# Redesigning a nanobody against a CBS domain protein

Our target is a CBS domain-containing protein from Bacillota.

Target sequence: MNVAFFLTPKSEVITLEKKFTVGQALEVMKQHKYTSLPVLDEKGRYVDTLSEGDILWHLKDHCNYSIEIIEQQSLRKIKRHYNINAISIGSSIDSIIDMASTQAYVPVVDDQNIFIGIIKRSDIIHYCMTRINNKEATMIS

Starting nanobody, numbered sequentially along the chain: EVQLVESGGGLVQAGESLRLSCAASGSTDKFTYMGWYRQPPGKQREGVAAIIDDEDIVYAESVKGRFAISKANAKNTVYLQMNSLRPEDTAVYYCKVSNRKGSYWGQGTQVTVSS

Structure prediction before any mutation:
């Protein structure tokens, strides 16, 4: 079954812009209580994922800077500790089941790398449980 | 609050066409996902076609080229045009719509294709 049938559309996903400062990214994360978010460029293409942990380790590595200086820095300055790659909208849901064990979500793009949305771990798990249980049990929700 | 009214199902012969309709009401939030699913006899529910953010259209491989999904912007209505119907298209067809508040399912409409 195609991943599109499990999608959370981009209009419902909080994202960061590539040109944001660290301060802007922190404010979005705080306001929405997210620990990691997709980063998009100005054309809506998927760049990568930024986590609070990435920012935390940047702060630790630059503890001689004030927080005000760090907050003015570009997101390009922040090393990513995990590579979260997008998948194609044409992919099968079965091909990404193992990603639920390591990722909170899977970014989805078109053939031009335009961000379409995400597949949440919970939706992958629910699909797997429904497939295992012929009675369509709902206990996992 | 959100109510879905599905219509257009029935009994047809192989090679004929049907058009399903699903009208959504009871929400002021924009629906960002509108799609059709089906449950064949004795099988699990499967995706058929979807419109995502009014931008992207996806079809199951088994219906590509035969089915067409569309929507009427002013009516919150999604359609499924089903052409060249086959006995294996026999199923209960469900519409699903989603907005910021959640996902909503129709009650289902039976489509039966006799050979």
């Amino acid at each position: 079954m195609n991943v599109a049938f499990f999608l959370t559309p981009k209009s419902e996903v909080i994202t960061l812009e590539k040109k944001f400062t660290v301060g802007q990214a922190l404010e979005v994360m705080k306001q929405h209580k997210y620990t990691s978010l997709p980063v998009l460029d100005e054309k809506g293409r998927y760049v990568d994922t930024l986590s609070e942990g990435d920012i935390l380790w940047h702060l630790k590595d630059h503890c001689n800077y004030s927080i005000e200086i760090i907050e003015q820095q570009s997101l390009r300055k922040i090393k990513r500790h995990y590579n979260i790659n997008a998948i194609s909208i044409g992919s099968s849901i079965d091909s990404i089941i193992d990603m639920a064990s390591t990722q909170a979500y899977v970014p989805v793009v078109d053939d031009q790398n335009i961000f379409i949305g995400i597949i949440k771990r919970s939706d992958i798990i629910h699909y797997c449980m429904t497939r295992i249980n012929n009675k369509e049990a709902t206990m996992i929700s | 609050e959100v109510q879905l009214v599905e219509s257009g199902g029935g009994l047809v012969q192989a090679g004929e066409s049907l058009r399903l309709s699903c009208a959504a009401s009871g929400s002021t939030d924009k629906f960002t996902y509108m799609g059709w699913y089906r449950q064949p006899p004795g099988k699990q529910r499967e995706g058929v076609a979807a419109i995502i953010d009014d931008e992207d259209i996806v079809y199951a491989e088994s219906v590509k080229g035969r089915f067409a999904i569309s929507k009427a912007n002013a009516k919150n209505t999604v359609y499924l045009q089903m052409n060249s119907l086959r006995p294996e298209d026999t199923a209960v067809y469900y519409c699903k719509v989603s907005n910021r508040k959640g996902s909503y399912w129709g009650q289902g409409t039976q489509v039966t294709v006799s050979s």

Nothing here is measured: every structure and every effect on binding is a prediction.

## Round 1: T32I, I52L, D53S, D56N

We begin with T32I in the binder's CDR1 and I52L, D53S and D56N in CDR2, and predicted affinity is much lower. In the starting design, Thr32 hydrogen-bonds to target Glu12, Ile52 rests on target Leu7 and Pro9, and Asp53 hydrogen-bonds to target Lys10 and Ser11. Asp56 only grazes the target. Losing those polar anchors may be costly, but the variant has no reliable pose to inspect. We keep the starting design as the current lead.

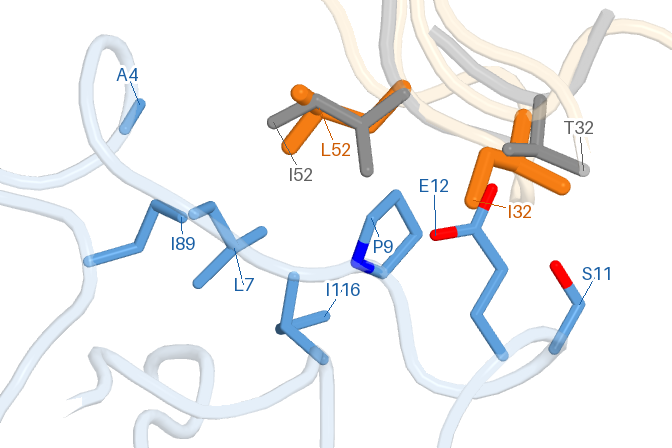
I52L and T32I, laid onto the earlier pose near Leu7, Pro9 and Glu12, with old side chains gray, new ones orange and target residues blue. In every panel, a dashed line is a polar contact in that particular model; only those that persist from model to model count as bonds in the text.

## Round 2: T32S, V58F, K96V, R100H

Next come T32S, V58F and, in CDR3, K96V and R100H. Predicted affinity is lower. Ser32 preserves threonine's contacts, Phe58 extends from target Ala4 to Ile89, and the backbone of His100 hydrogen-bonds to target Glu12. Val96 gives up only a faint touch on target Phe5. These contacts don't explain the decline, and we drop the set.

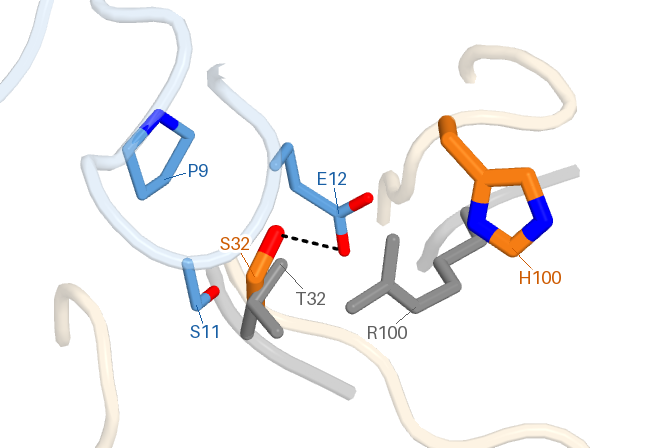
T32S and R100H beside target Pro9, Ser11 and Glu12.

## Round 3: R100A

With R100A alone, predicted affinity is lower. Arg100 only brushes target Glu12, and alanine just grazes Ser11, but the neighbours shift. Binder Thr32 trades its hydrogen bond to target Glu12 for one to Ser11, and binder Ile52 leaves target Pro9 for Ile89. Perhaps a larger residue at 100 helps seat the loops. Arginine stays.

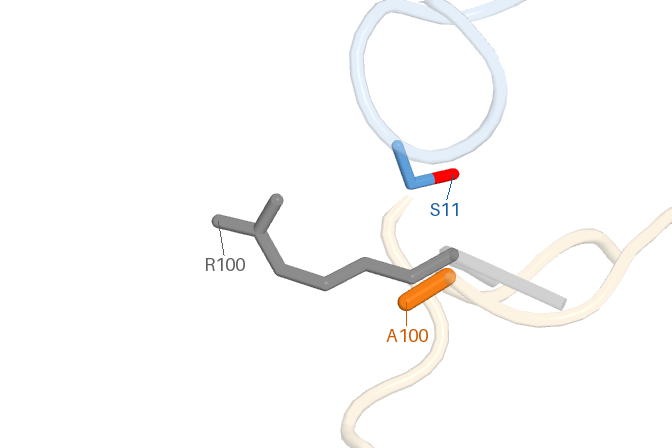
R100A near target Ser11, with the old binder laid onto the new pose.

## Round 4: V58Q

The CDR2 swap V58Q gives higher predicted affinity. Valine lies against target Ala4, while the longer glutamine also reaches Ile89. The added packing may help, though Phe58 makes the same contacts in round 2's unsuccessful set. The Gln58 design becomes the current lead.

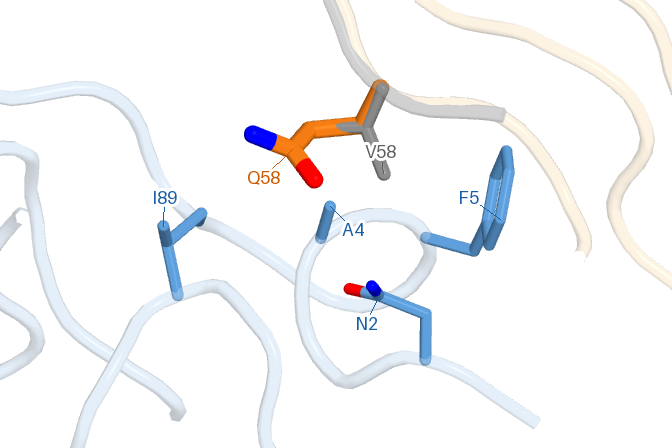
V58Q among target Asn2, Ala4, Phe5 and Ile89.

## Round 5: Y33L

Now we make Y33L in CDR1, and predicted affinity is much lower. Both side chains press against target Pro9. Binder Asp56 also stops crowding target Asp110, which should ease a repulsion between like charges. The contacts offer no good account of so large a drop. We keep tyrosine.

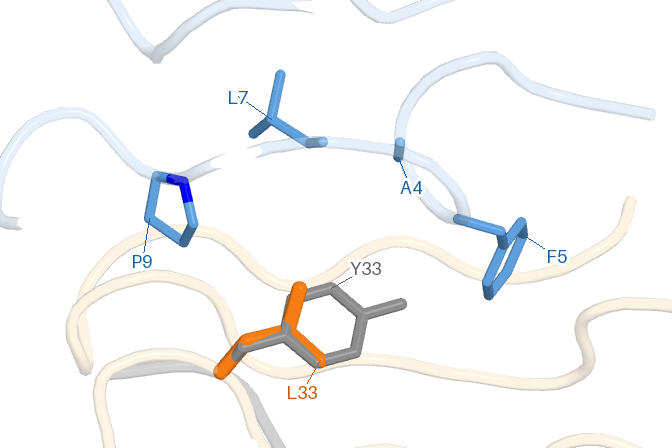
Y33L beside target Ala4, Phe5, Leu7 and Pro9.

## Round 6: Y33L, D53E, D56Y, R100I

When Y33L comes with D53E, D56Y and R100I, predicted affinity is higher. Leu33 still meets target Pro9. Glu53 keeps the hydrogen bonds to the target's Ser11 and the backbone of Lys10, and its longer chain also leans on Pro9. Tyr56 replaces the repulsion from target Asp110 with a hydrogen bond, and lies against Asp110 and Ile116. Ile100 packs against target Glu12 in place of arginine's backbone hydrogen bond, while binder Ser98 gains a bond to that glutamate.

No single swap can take the credit, and the effect of Leu33 evidently depends on its company. All four enter the current lead.

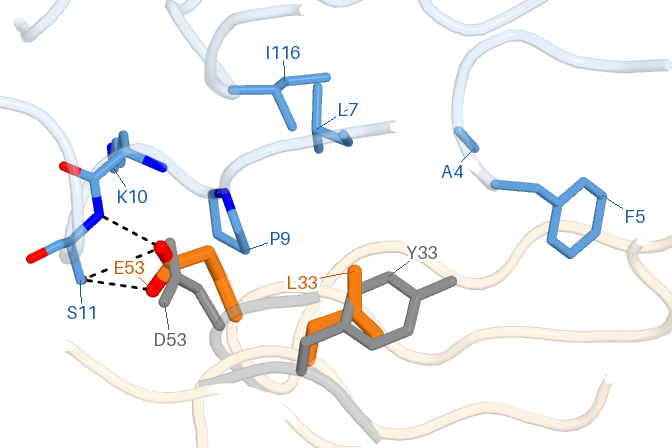
D53E and Y33L near target Pro9, Lys10 and Ser11.

## Round 7: L33F, E53A, Y56S, S98R

Predicted affinity is much lower after L33F, E53A, Y56S and S98R. Phe33 slips off target Pro9, Ala53 loses the hydrogen bonds to target Lys10 and Ser11, and little Ser56 no longer holds target Asp110. Arg98 does form a salt bridge with target Glu12, but that apparently cannot cover the losses. We take none of these forward.

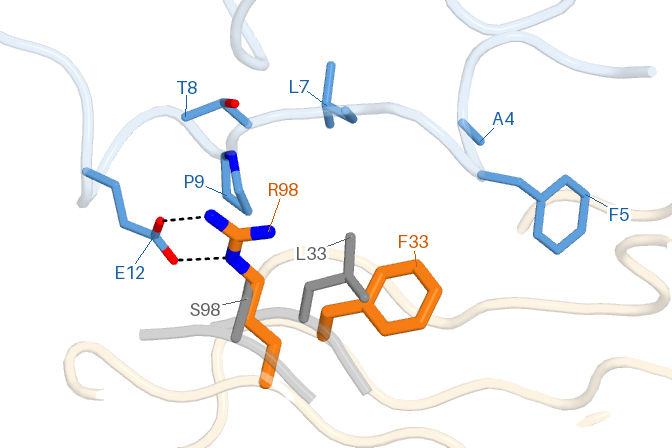
S98R and L33F with target Phe5, Pro9 and Glu12.

## Round 8: I52L, E53D, Y59Q, I100T

For I52L, E53D, Y59Q and I100T, we get much lower predicted affinity. Ile52 spans target Ala4, Leu7 and Pro9, whereas leucine, branching farther from the backbone, retains only Leu7. Asp53 keeps its hydrogen bonds but leaves Pro9, as does binder Leu33. Gln59 loses a light touch on target Phe5, and Thr100 still meets target Glu12. Thinner packing around the proline is a plausible cause. The current lead stands.

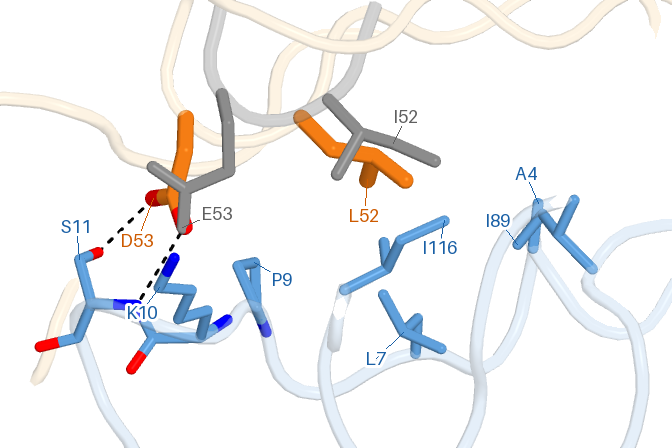
E53D and I52L along target Leu7, Pro9, Lys10 and Ser11.

## Round 9: D29Y, T32G, Q58Y, S103E

Combining D29Y, T32G, Q58Y and S103E leaves predicted affinity about the same. Gly32 sheds threonine's packing on target Pro9 and Ser11, yet bonds to Glu12 through its backbone. Tyr58 covers target Ala4 and Ile89, as glutamine does. Binder positions 29 and 103 make no lasting contact before or after. We don't adopt the set.

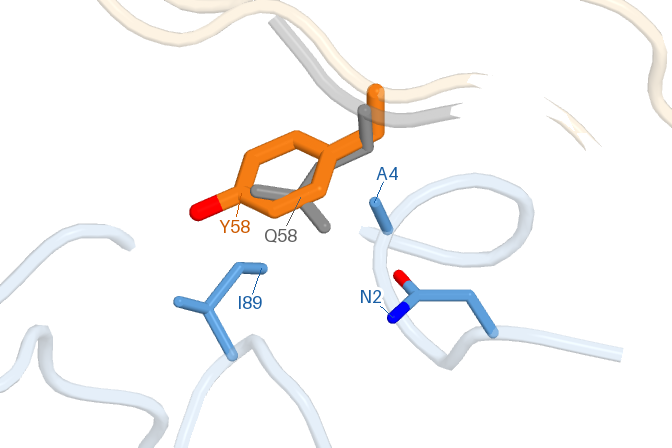
Q58Y beside target Asn2, Ala4 and Ile89.

## Round 10: E55R

Reversing a CDR2 charge with E55R yields lower predicted affinity. Glu55 forms a salt bridge with target Lys10 in the starting design, but has no stable partner in the current lead. Arginine merely skims target Asp110. Meanwhile, binder Thr32 comes away from target Pro9 and Ser11, and binder Asn99 loses its backbone bond to target Glu12. Those indirect losses may be the cost, and Glu55 stays.

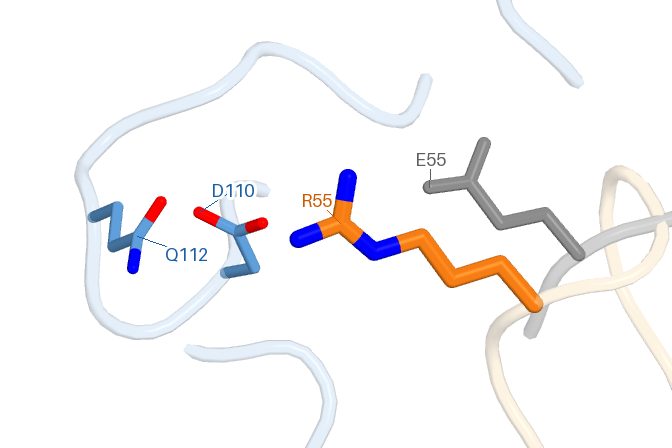
E55R near target Asp110 and Gln112.

## Round 11: S103E

On its own, S103E leaves predicted affinity essentially unchanged. Neither serine nor glutamate engages the target from this CDR3 position, so the added charge probably has little to act on. We retain serine.

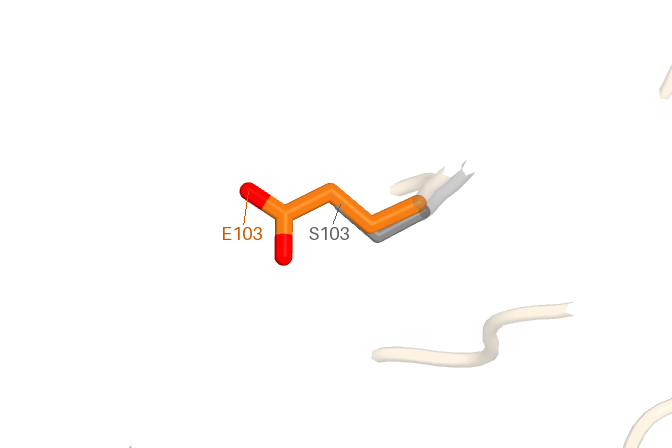
S103E, with no target residue close enough to draw.

## Round 12: K101L

We try K101L, also in CDR3, and predicted affinity is about level. Lysine has no persistent partner on the target, and the nonpolar leucine finds none either. The current lead is unchanged.

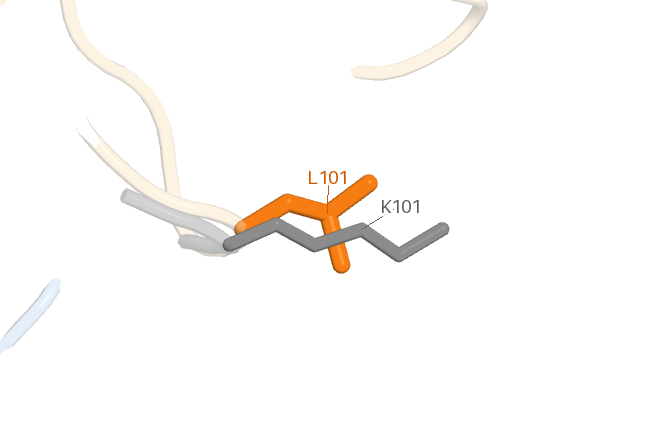
K101L, with no target residue within drawing range.

## Round 13: D29Y, T32G, E55R, S103E

Together, D29Y, T32G, E55R and S103E give higher predicted affinity. Gly32 again bonds to target Glu12 through its backbone, Arg55 skims target Asp110, and Tyr29 and Glu103 have no steady partners. Elsewhere, binder Gln58 gains contact with target Asn2, while binder Ile52 leaves target Pro9.

Compared with round 9, this design has Arg55 and retains Gln58. Since E55R alone is unfavorable, the swaps seem to depend on one another, in a way the contacts only partly explain. This becomes the current lead.

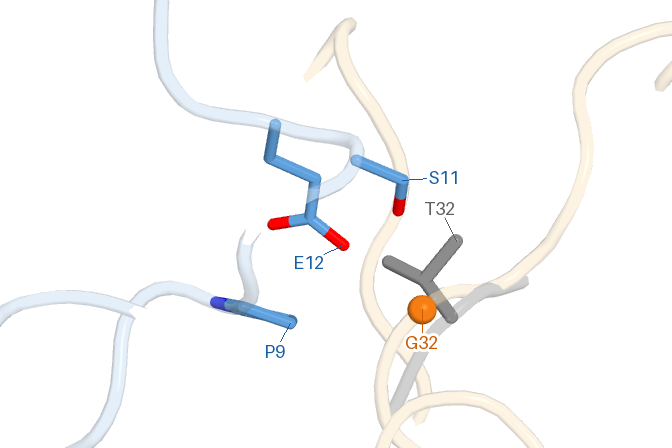
T32G beside target Pro9, Ser11 and Glu12.

## Round 14: L33I, I52L, Q58H, Y59W

With L33I, I52L, Q58H and Y59W, predicted affinity is much lower. Ile33 stays on target Pro9, and Trp59, like tyrosine, hardly meets target Phe5. But Leu52 loses target Leu7, and His58 keeps only target Ala4, giving up Ile89 and glutamine's hydrogen bond to Asn2. Bonds from binder Gly32 to target Glu12 and from binder Glu53 to target Lys10 also vanish. The whole patch appears to loosen, and we discard the set.

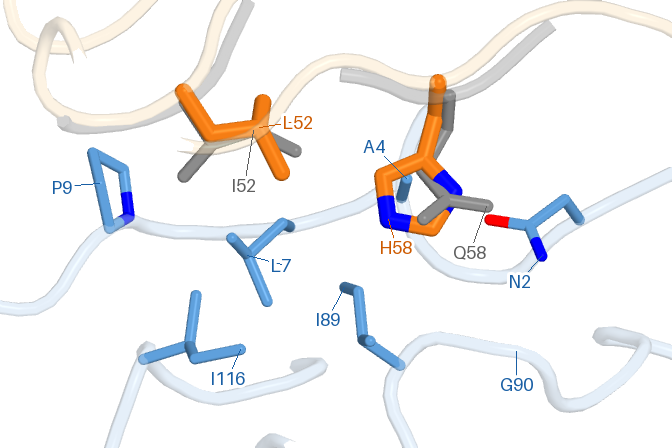
Q58H and I52L among target Asn2, Ala4, Leu7 and Ile89.

## Round 15: M34L, Y56R, Q58Y, I100L

After M34L, Y56R, Q58Y and I100L, predicted affinity is roughly unchanged. Arg56 forms a salt bridge with target Asp110 and still lies against Ile116. Tyr58 keeps target Ala4 and Ile89 but loses Asn2. Leu100 meets target Glu12 as isoleucine does, and position 34 stays out of contact. Gains and losses may cancel, and we keep the current lead.

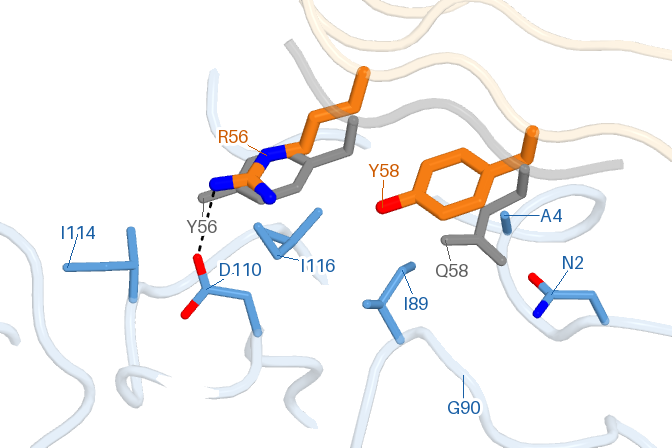
Q58Y and Y56R near target Ala4, Ile89, Asp110 and Ile116.

## Round 16: G32S, A50D, E53L, N99D

The swaps G32S, A50D, E53L and N99D bring much lower predicted affinity. No trustworthy pose emerges, so we reason from the old contacts. Asp50 puts a charge where alanine meets target Phe5, and leucine's side chain cannot hydrogen-bond to target Lys10 or Ser11. Gly32 and Asn99 both bond to target Glu12 through their backbones, and Asp99 might repel it. We keep none of these swaps.

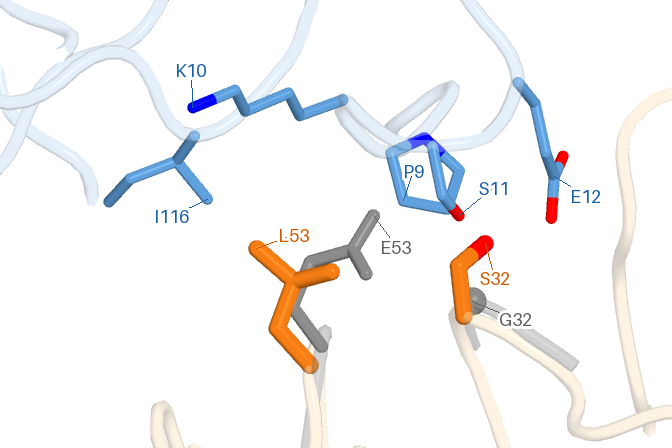
E53L and G32S, laid onto the earlier pose near target Lys10, Ser11 and Glu12.

## What this target wants

The best design comes from round 13, with much higher predicted affinity than the start. It carries D29Y, T32G, Y33L, D53E, E55R, D56Y, V58Q, R100I and S103E.

Its sequence is: EVQLVESGGGLVQAGESLRLSCAASGSTYKFGLMGWYRQPPGKQREGVAAIIEDRYIQYAESVKGRFAISKANAKNTVYLQMNSLRPEDTAVYYCKVSNIKGEYWGQGTQVTVSS

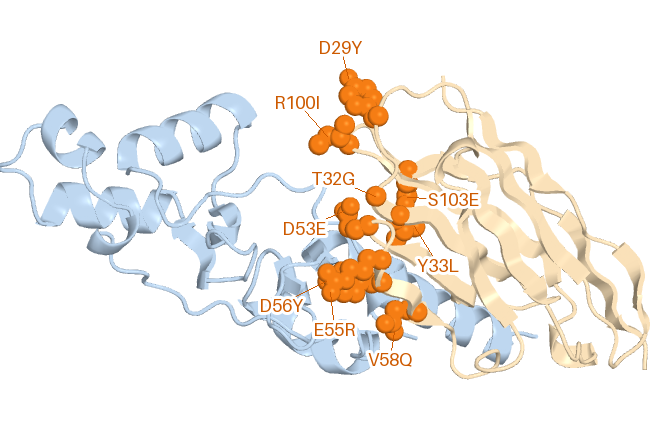
The whole complex, with the target pale blue, the binder pale orange and side chains that differ from the start as orange spheres.

The predictions favor a binder that covers the target's N-terminal stretch. Binder Tyr37 and Ala50 sit against target Phe5, with Tyr37 also bonding to its backbone, and Ile52 covers target Ala4 and Leu7. Leu33 meets target Pro9, though it succeeds only in combination. Glutamine at 58 is the only swap that raises predicted affinity alone, and it ultimately reaches target Asn2, Ala4 and Ile89.

On the polar side, the predictions favor an acidic side chain at binder position 53 for target Lys10 and Ser11. Position 56 suits a large hydrogen-bond donor, tyrosine or possibly arginine, for target Asp110 and Ile116. Target Glu12 takes hydrogen bonds from binder Ser98 and the backbones of Gly32 and Asn99, with isoleucine or leucine at 100 alongside.

They argue against trimming position 100 to alanine. Leucine at 52, loss of the acid at 53 and a charge at 50 also look risky, although each appears only among other swaps. And because a swap can fare differently alone and in company, judge it in the design that will carry it.